# Substitutions in a minibinder against MraZ

The target is the transcriptional regulator MraZ from Actinomycetes, possibly a single domain of it: MFLGTYNPKLDDKGRLTLPAKFREELAGGLMVTKGQDHSLAVYPREEFAARARKAAAISRSNPEARAFIRNLAASADEQRPDGHGRITISPGHREYAGLSKECVVIGSVDFLEIWDAEAWKQYQETTEDAFSAGQDVALDGLL

The starting design is a 65-residue minibinder: SLLERLRSQAERDHLAFQLMGEADRSPEGPLTPAQIAEVIRAAATGDTKEEILRVYAEIMARRRQ

Folding the sequences together gives this model.
Amino acid sequence: MFLGTYNPKLDDKGRLTLPAKFREELAGGLMVTKGQDHSLAVYPREEFAARARKAAAISRSNPEARAFIRNLAASADEQRPDGHGRITISPGHREYAGLSKECVVIGSVDFLEIWDAEAWKQYQETTEDAFSAGQDVALDGLL
Amino acid sequence: SLLERLRSQAERDHLAFQLMGEADRSPEGPLTPAQIAEVIRAAATGDTKEEILRVYAEIMARRRQ
């Protein structure tokens, strides 16, 4: 389970140090993929694979599931943290998320999110401005 | 643009993938293969994340009955 907010820096080689409390859970391997709101998502490798296999099980009879799996695989980058708990964010993922030196890592229960710090600040300000009718709360009340 | 469309598809695909995991933590348990197909189709054919969320909400409402 991943919880909390952390503010790591991206180094000049594109490496990001994972929070220490998450390293054991990710030591067996992880997947970096494109996430929501121009963020990146990081999953434990085995959780990613198990969930992907559920979609793959219907892909023989379902063209949308075949395309979904193809897109998911094309988006994903498998890694293991190095001896210092770092992962390398690919140029394509850095571009997708607009990452600069200052990053934010957020626990989202079964995965981590990686945000550019300024983008995260702006997202939070927009969310606070819409607080009385927050998008997730409004969507939970949808008909 | 092509870049905006590729990003939107990546976001919709990830949302579908995320919802499968959220269902695993629900009291009703994992989505069935048919329900997974519903969510994936919404990601493939819908123009917005709101459509995927609506489909998921309808699935969850049916499961509580």

The site on the target combines a helical surface, including Phe48, Arg51, Ile58, Phe68 and Leu72, with strands carrying Gln36 and Tyr43 and loops carrying Asp37, His38 and Phe111. The binder meets it mainly with its first two helices.

All structures and binding effects here are computed, and none has been measured. Each variant changes the binder and is compared with the running best, initially the starting design.

## Ser8 to aspartate, Pro33 to glutamine

What happens with aspartate in place of Ser8 and glutamine in place of Pro33?

Prediction: The variant is more likely to bind, by the model, and becomes the running best.

In the binder's opening loop, Ser8 has no stable contact, while aspartate grazes the target's Tyr96. In the second helix, Pro33 only brushes the target's Ile58, whereas glutamine packs against it. The longer side chain may cover that hydrophobic residue better, but either substitution could be responsible.

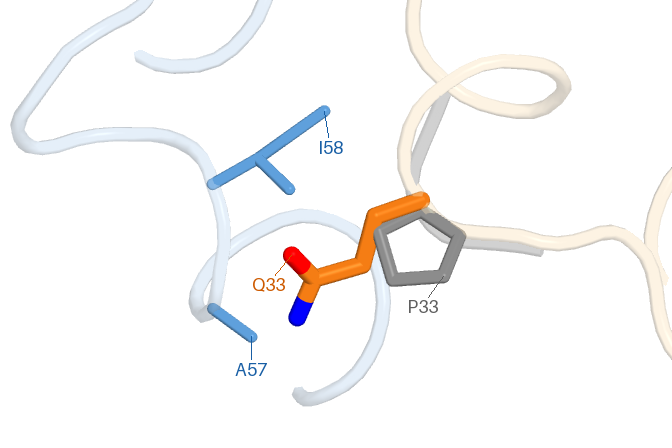
Glutamine in place of Pro33 near Ala57 and Ile58, with the old side chain gray, the new one orange and target residues blue. Dashes in these pictures mark polar contacts in a single prediction; a bond that most other predictions lack is treated as absent in the text.

## Phe17 to tyrosine

How does tyrosine fare in place of Phe17?

Prediction: By the model, binding becomes far less likely.

Phe17, on the first helix, nestles among the target's Tyr43, Phe48, Arg51, Ala52, Phe68 and Leu72. Tyrosine loses Ala52, Phe68 and a backbone hydrogen bond to Arg51, and the binder's His14 and Gln18 leave the target's Phe111. The added hydroxyl probably suits this largely hydrophobic pocket poorly.

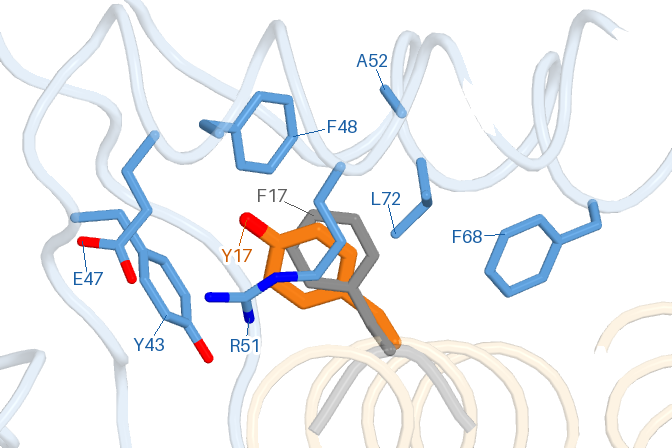
Tyrosine in place of Phe17, among target residues including Tyr43, Phe48 and Phe68.

## Ile36 to tyrosine

What does tyrosine do in place of Ile36?

Prediction: This variant is much less likely to bind, by the model.

From the second helix, Ile36 rests against the target's Lys54 and Ile58. Tyrosine keeps only Ile58, and the binder's Phe17 loses the target's Ala52. A long, flat ring may fit badly where a compact, branched side chain sits comfortably.

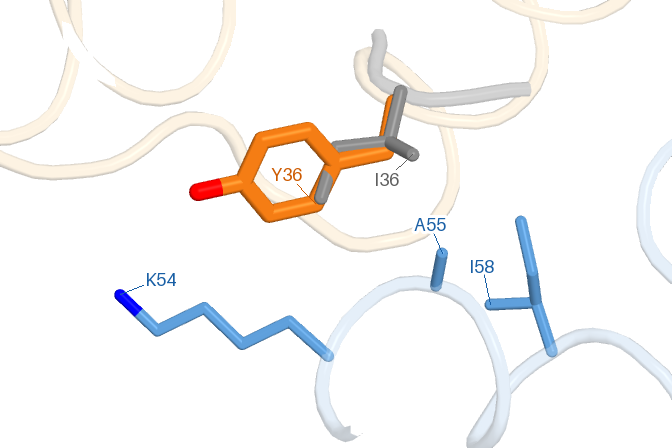
Tyrosine in place of Ile36, beside the target's Lys54, Ala55 and Ile58.

## Gln18 to phenylalanine, Ile40 to histidine

What follows from phenylalanine in place of Gln18 and histidine in place of Ile40?

Prediction: The model rates the pair far less likely to bind.

Gln18, on the first helix, hydrogen-bonds to the target's Gln36 and lies against Phe111. Ile40, on the second, packs against the target's Glu64, Ala65 and Phe68. The variant has no reliable pose, so its contacts are unknown. Removing a hydrogen-bonding amide or putting a polar ring on a hydrophobic patch could each be costly.

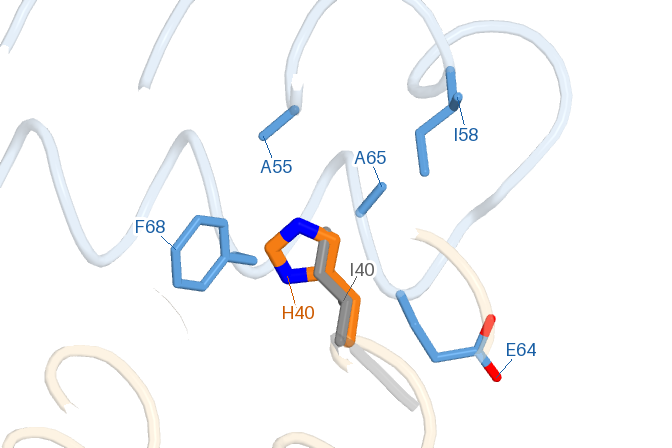
Histidine in place of Ile40, with the target's Glu64, Ala65 and Phe68.

## Ile40 to tryptophan

How about tryptophan in place of Ile40?

Prediction: The modelled likelihood of binding falls sharply.

Tryptophan keeps isoleucine's partners and also reaches the target's Ile58. Elsewhere, however, the binder's Ala10, Glu11 and His14 lose contacts with the target's Lys34, His38 and Ala41, respectively. The binder's Gln9 gains a hydrogen bond to the target's Glu64, but the binder's Asp13 also approaches that like charge. The bulky ring seems to shift the first helix.

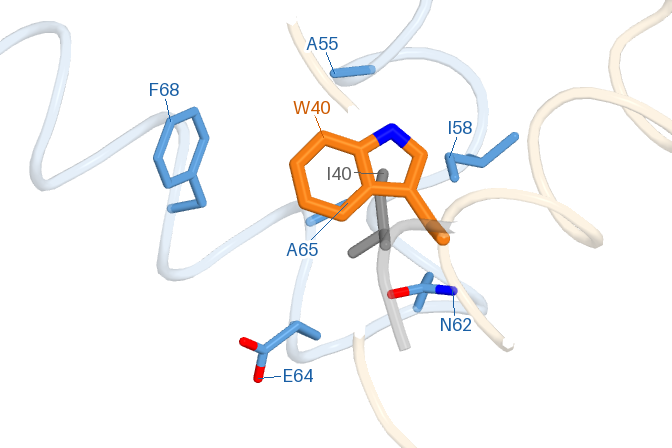
Tryptophan in place of Ile40, near the target's Ile58, Glu64 and Phe68.

## Glu4 to arginine, Gly46 to methionine

What is the effect of arginine in place of Glu4 and methionine in place of Gly46?

Prediction: Binding is more likely, by the model, and both substitutions join the running best.

Neither loop position holds a lasting target contact before or after. Elsewhere, the binder's Asp8 gains a hydrogen bond to the target's His38, and the binder's Arg41 settles against the target's Glu64. The benefit may be indirect, through charge or loop shape, and cannot be assigned to either substitution alone.

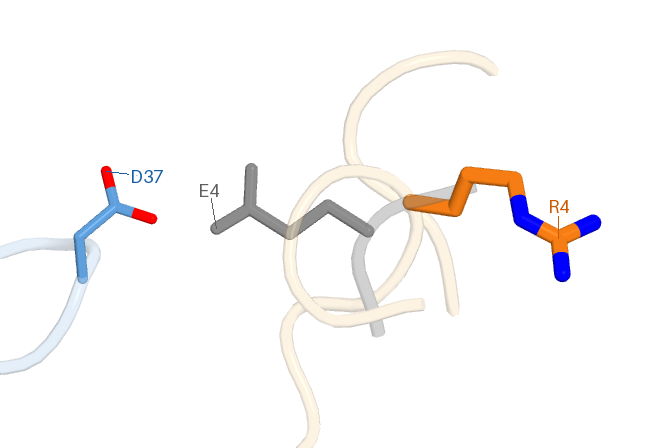
Arginine in place of Glu4, shown with the target's Asp37.

## Glu50 to leucine

Does it matter if leucine stands in place of Glu50?

Prediction: It does, leaving the design far less likely to bind, by the model.

Glu50, on the third helix, has no regular partner on the target, yet the leucine variant cannot be placed with confidence. The contacts do not explain this. The glutamate might support the binder's own fold.

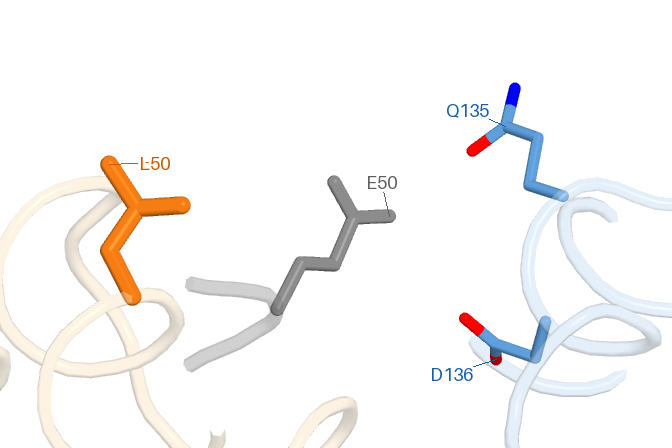
Leucine in place of Glu50 near the target's Gln135 and Asp136, with the variant laid onto the earlier design's pose.

## Ala37 to methionine

What comes of methionine in place of Ala37?

Prediction: The model makes binding much less likely.

Ala37, on the second helix, lightly touches the target's Ile58 and Asn62. With methionine, no dependable pose emerges. There may be too little room for a long side chain, though no clash can be established without a pose.

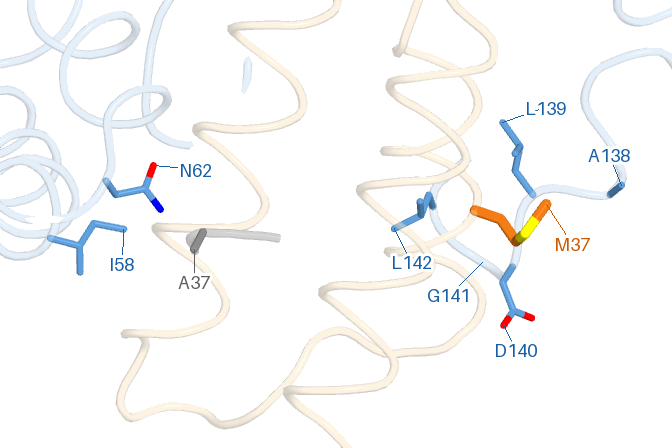
Methionine in place of Ala37 near the target's Ile58 and Asn62, with the variant laid onto the earlier design's pose.

## Glu11 to leucine

How does the design respond to leucine in place of Glu11?

Prediction: It is less likely to bind, by the model.

Glu11, on the first helix, packs against the target's Gln36 and hydrogen-bonds to the backbone of Asp37 and His38. Leucine makes only a backbone hydrogen bond with Gln36, and the binder's Asp8 loses its bond to the target's His38. Glutamate's hold on this loop apparently outweighs any repulsion from the nearby Asp37.

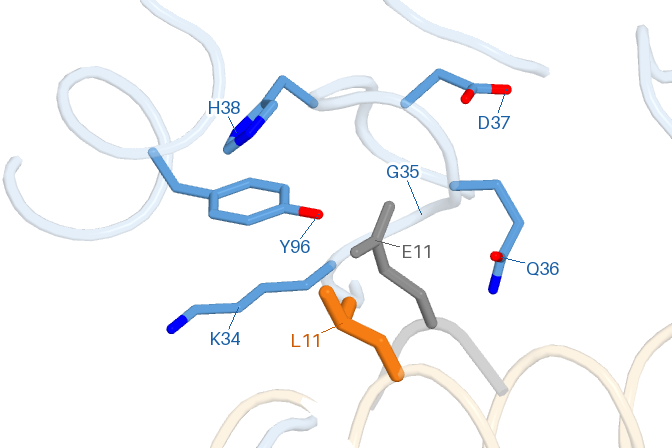
Leucine in place of Glu11, beside the target's Gln36, Asp37 and His38.

## Arg7 to methionine

What changes with methionine in place of Arg7?

Prediction: The model finds this variant more likely to bind, making it the running best.

By this stage Arg7, in the opening loop, has no persistent target contact. Methionine just grazes the target's Gln36, but the binder's Leu2 now packs against the target's Tyr123, Thr126 and Thr127. The gain plausibly comes from a repositioned loop more than from methionine's own contact.

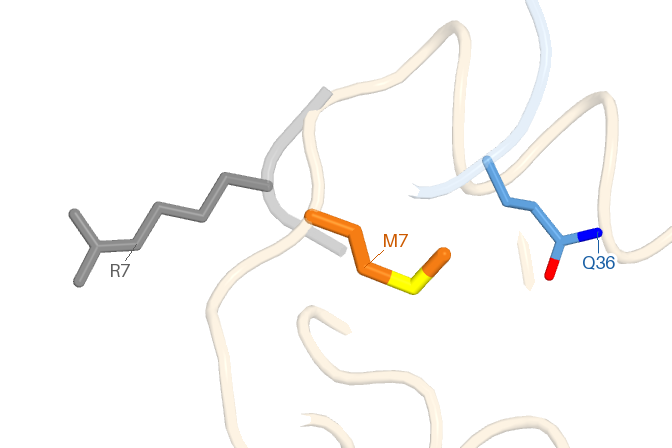
Methionine in place of Arg7, next to the target's Gln36.

## Ile36 to alanine

What about alanine in place of Ile36?

Prediction: By the model, the design becomes less likely to bind.

Alanine loses the target's Lys54 and scarcely reaches Ile58, while the binder's Met20 trades the target's Arg51 for Phe68. Taken with the tyrosine variant, this suggests that the position needs a medium-sized hydrophobic side chain.

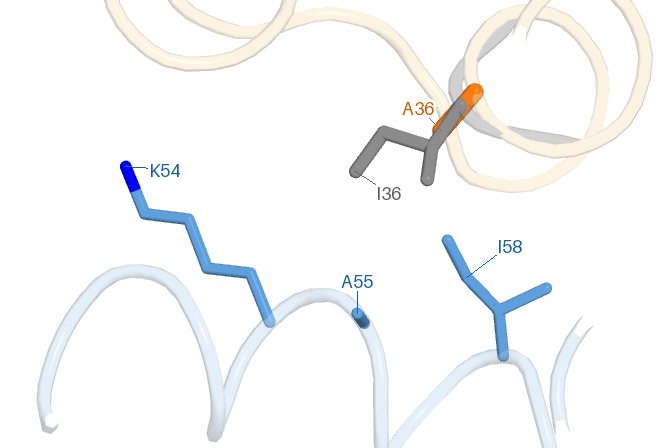
Alanine in place of Ile36, facing the target's Lys54, Ala55 and Ile58.

## Phe17 to leucine

How does leucine do in place of Phe17?

Prediction: Binding is about as likely as before, by the model, and the running best keeps phenylalanine.

Leucine retains the backbone hydrogen bond to the target's Arg51 and every pocket partner except Ala52. The binder's Met20 and Ile40 pick up the target's Lys54 and Ala55, respectively, perhaps compensating. The pocket seems to need hydrophobic filling without requiring an aromatic ring.

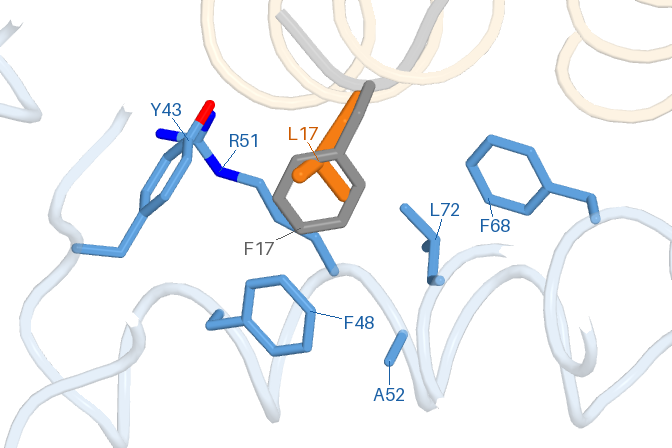
Leucine in place of Phe17, among the target's Tyr43, Phe48, Phe68 and Leu72.

## Leu2 to phenylalanine, His14 to tryptophan

What results from phenylalanine in place of Leu2 and tryptophan in place of His14?

Prediction: Together they make binding less likely, by the model.

Phenylalanine leaves leucine's patch for the target's Ala130. His14, on the first helix, hydrogen-bonds to the target's Gln36 and Tyr43 and packs against Gly35, Ala41 and Phe111. Tryptophan abandons these for the target's Thr33, Lys34, Phe48 and Leu72, with a hydrogen bond to Ser75. Losing histidine's polar network is a plausible cause, but the two effects cannot be separated.

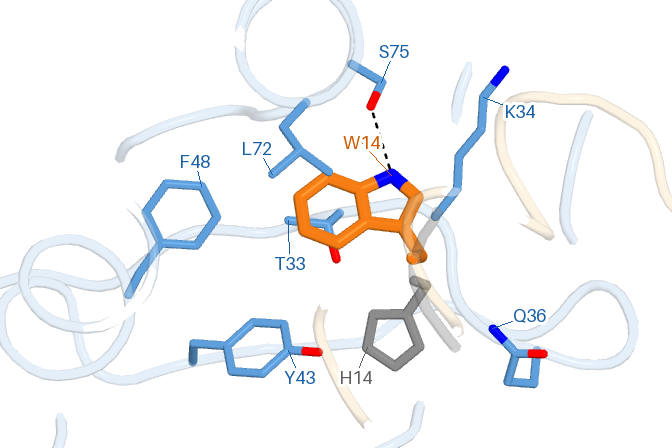
Tryptophan in place of His14, with target residues including Gln36, Tyr43 and Ser75.

## Leu2 to arginine, Asp13 to valine

What happens with arginine in place of Leu2 and valine in place of Asp13?

Prediction: The model judges this variant far less likely to bind.

Arginine gives up leucine's packing and only skims the target's Asp37 and Tyr123. On the first helix, valine keeps the target's Phe68 and adds Leu72, but cannot make aspartate's hydrogen bond to Asn71. The binder's Gln9 bonds to that asparagine instead, while the binder's Arg5 loses its salt bridge to the target's Asp37. Either substitution could drive the decline.

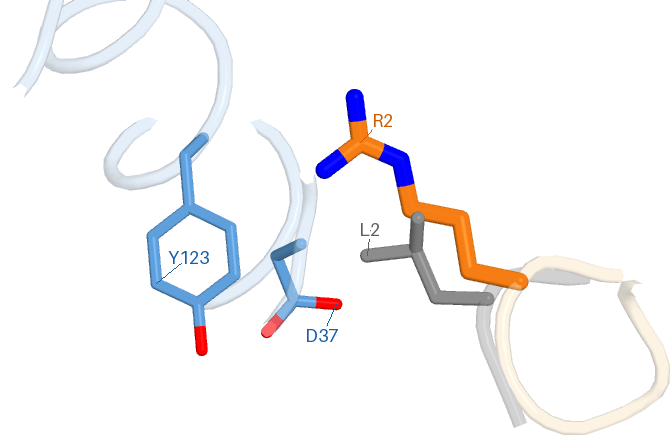
Arginine in place of Leu2 near the target's Asp37 and Tyr123, with the old binder laid onto the new pose.

## Phe17 to tryptophan

How does tryptophan fare in place of Phe17?

Prediction: The variant comes out less likely to bind, by the model.

Tryptophan preserves all of phenylalanine's contacts, but the binder's His14 and Lys49 lose their hydrogen bonds to the target's Gln36. The larger ring may fit the pocket only by disturbing the neighboring polar contacts.

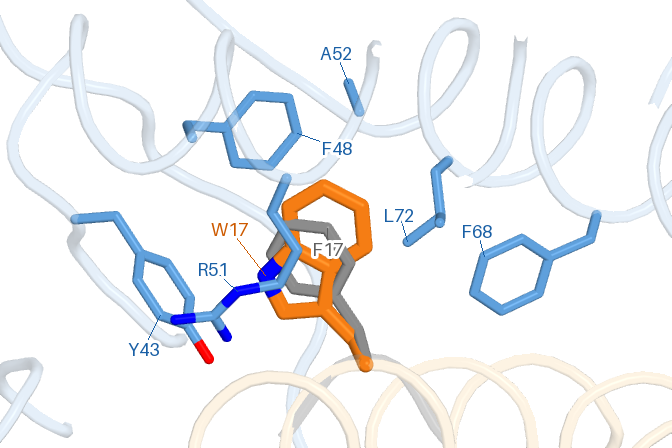
Tryptophan in place of Phe17, among the target's Phe48, Arg51, Phe68 and Leu72.

## Arg5 to glutamine, Asp13 to glutamine

What does glutamine do in place of both Arg5 and Asp13?

Prediction: It lowers the modelled likelihood of binding.

In the opening loop, Arg5's salt bridge to the target's Asp37 gives way to a faint touch. Gln13 packs against the target's Phe68, Asn71 and Leu72 but lacks aspartate's hydrogen bond. The extra packing apparently fails to replace the polar interactions, though neither loss is tested alone.

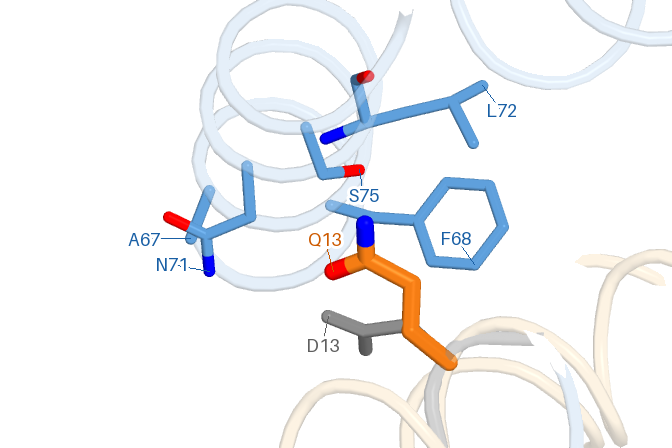
Glutamine in place of Asp13, near the target's Phe68, Asn71 and Leu72.

## Gln33 to glutamate, Val39 to isoleucine

What follows from glutamate in place of Gln33 and isoleucine in place of Val39?

Prediction: The likelihood of binding is essentially unchanged, by the model, and neither substitution is kept.

Glutamate packs against the target's Ile58 as glutamine does, probably because their shapes are similar. Position 39, also on the second helix, makes no consistent target contact with either side chain.

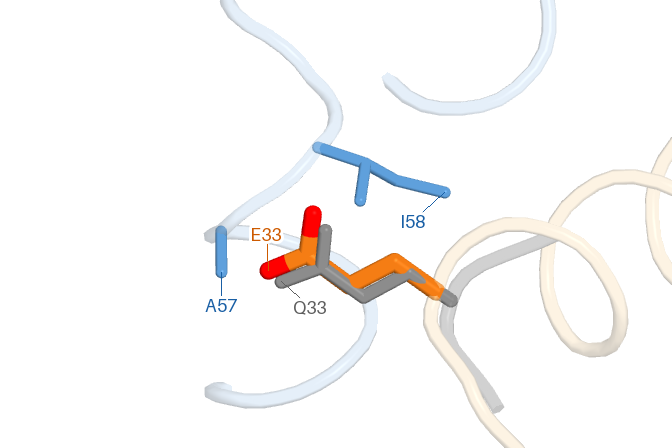
Glutamate in place of Gln33, beside the target's Ala57 and Ile58.

## The best design and what MraZ wants

The overall best carries Arg4, Met7, Asp8, Gln33 and Met46: SLLRRLMDQAERDHLAFQLMGEADRSPEGPLTQAQIAEVIRAAATMDTKEEILRVYAEIMARRRQ

By the model, it is far more likely to bind than the starting design, and its interface is predicted with confidence.

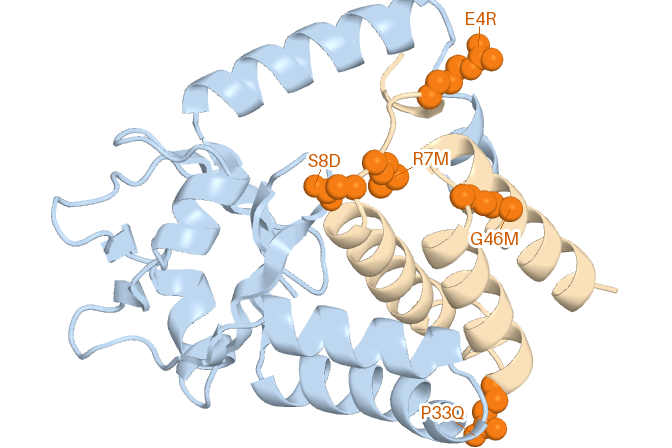
The final complex, with the target pale blue, the binder pale orange and side chains that differ from the start as orange spheres.

The predictions favor a hydrophobic center of well-matched size. Binder position 17 suits phenylalanine or leucine in the pocket around the target's Phe48, Phe68 and Leu72. Isoleucine suits binder positions 36 and 40, against the target's Ile58 and Phe68, and position 37 does better with alanine than methionine.

Around that center, they favor polar partners, most clearly the binder's Glu11 against the backbone of the target's Asp37 and His38. Paired substitutions give more tentative support to the binder's His14 and Gln18 at the target's Gln36, Asp13 at the target's Asn71, and Arg5 at the target's Asp37, as well as to Leu2 packing on the target's Tyr123.

The predicted gains all come from the binder's loops and the edge of the interface. The changes to avoid, by the model, are tyrosine or tryptophan at 17, tyrosine or alanine at 36, tryptophan at 40, and leucine at 11 or 50, even though Glu50 has no lasting contact with the target.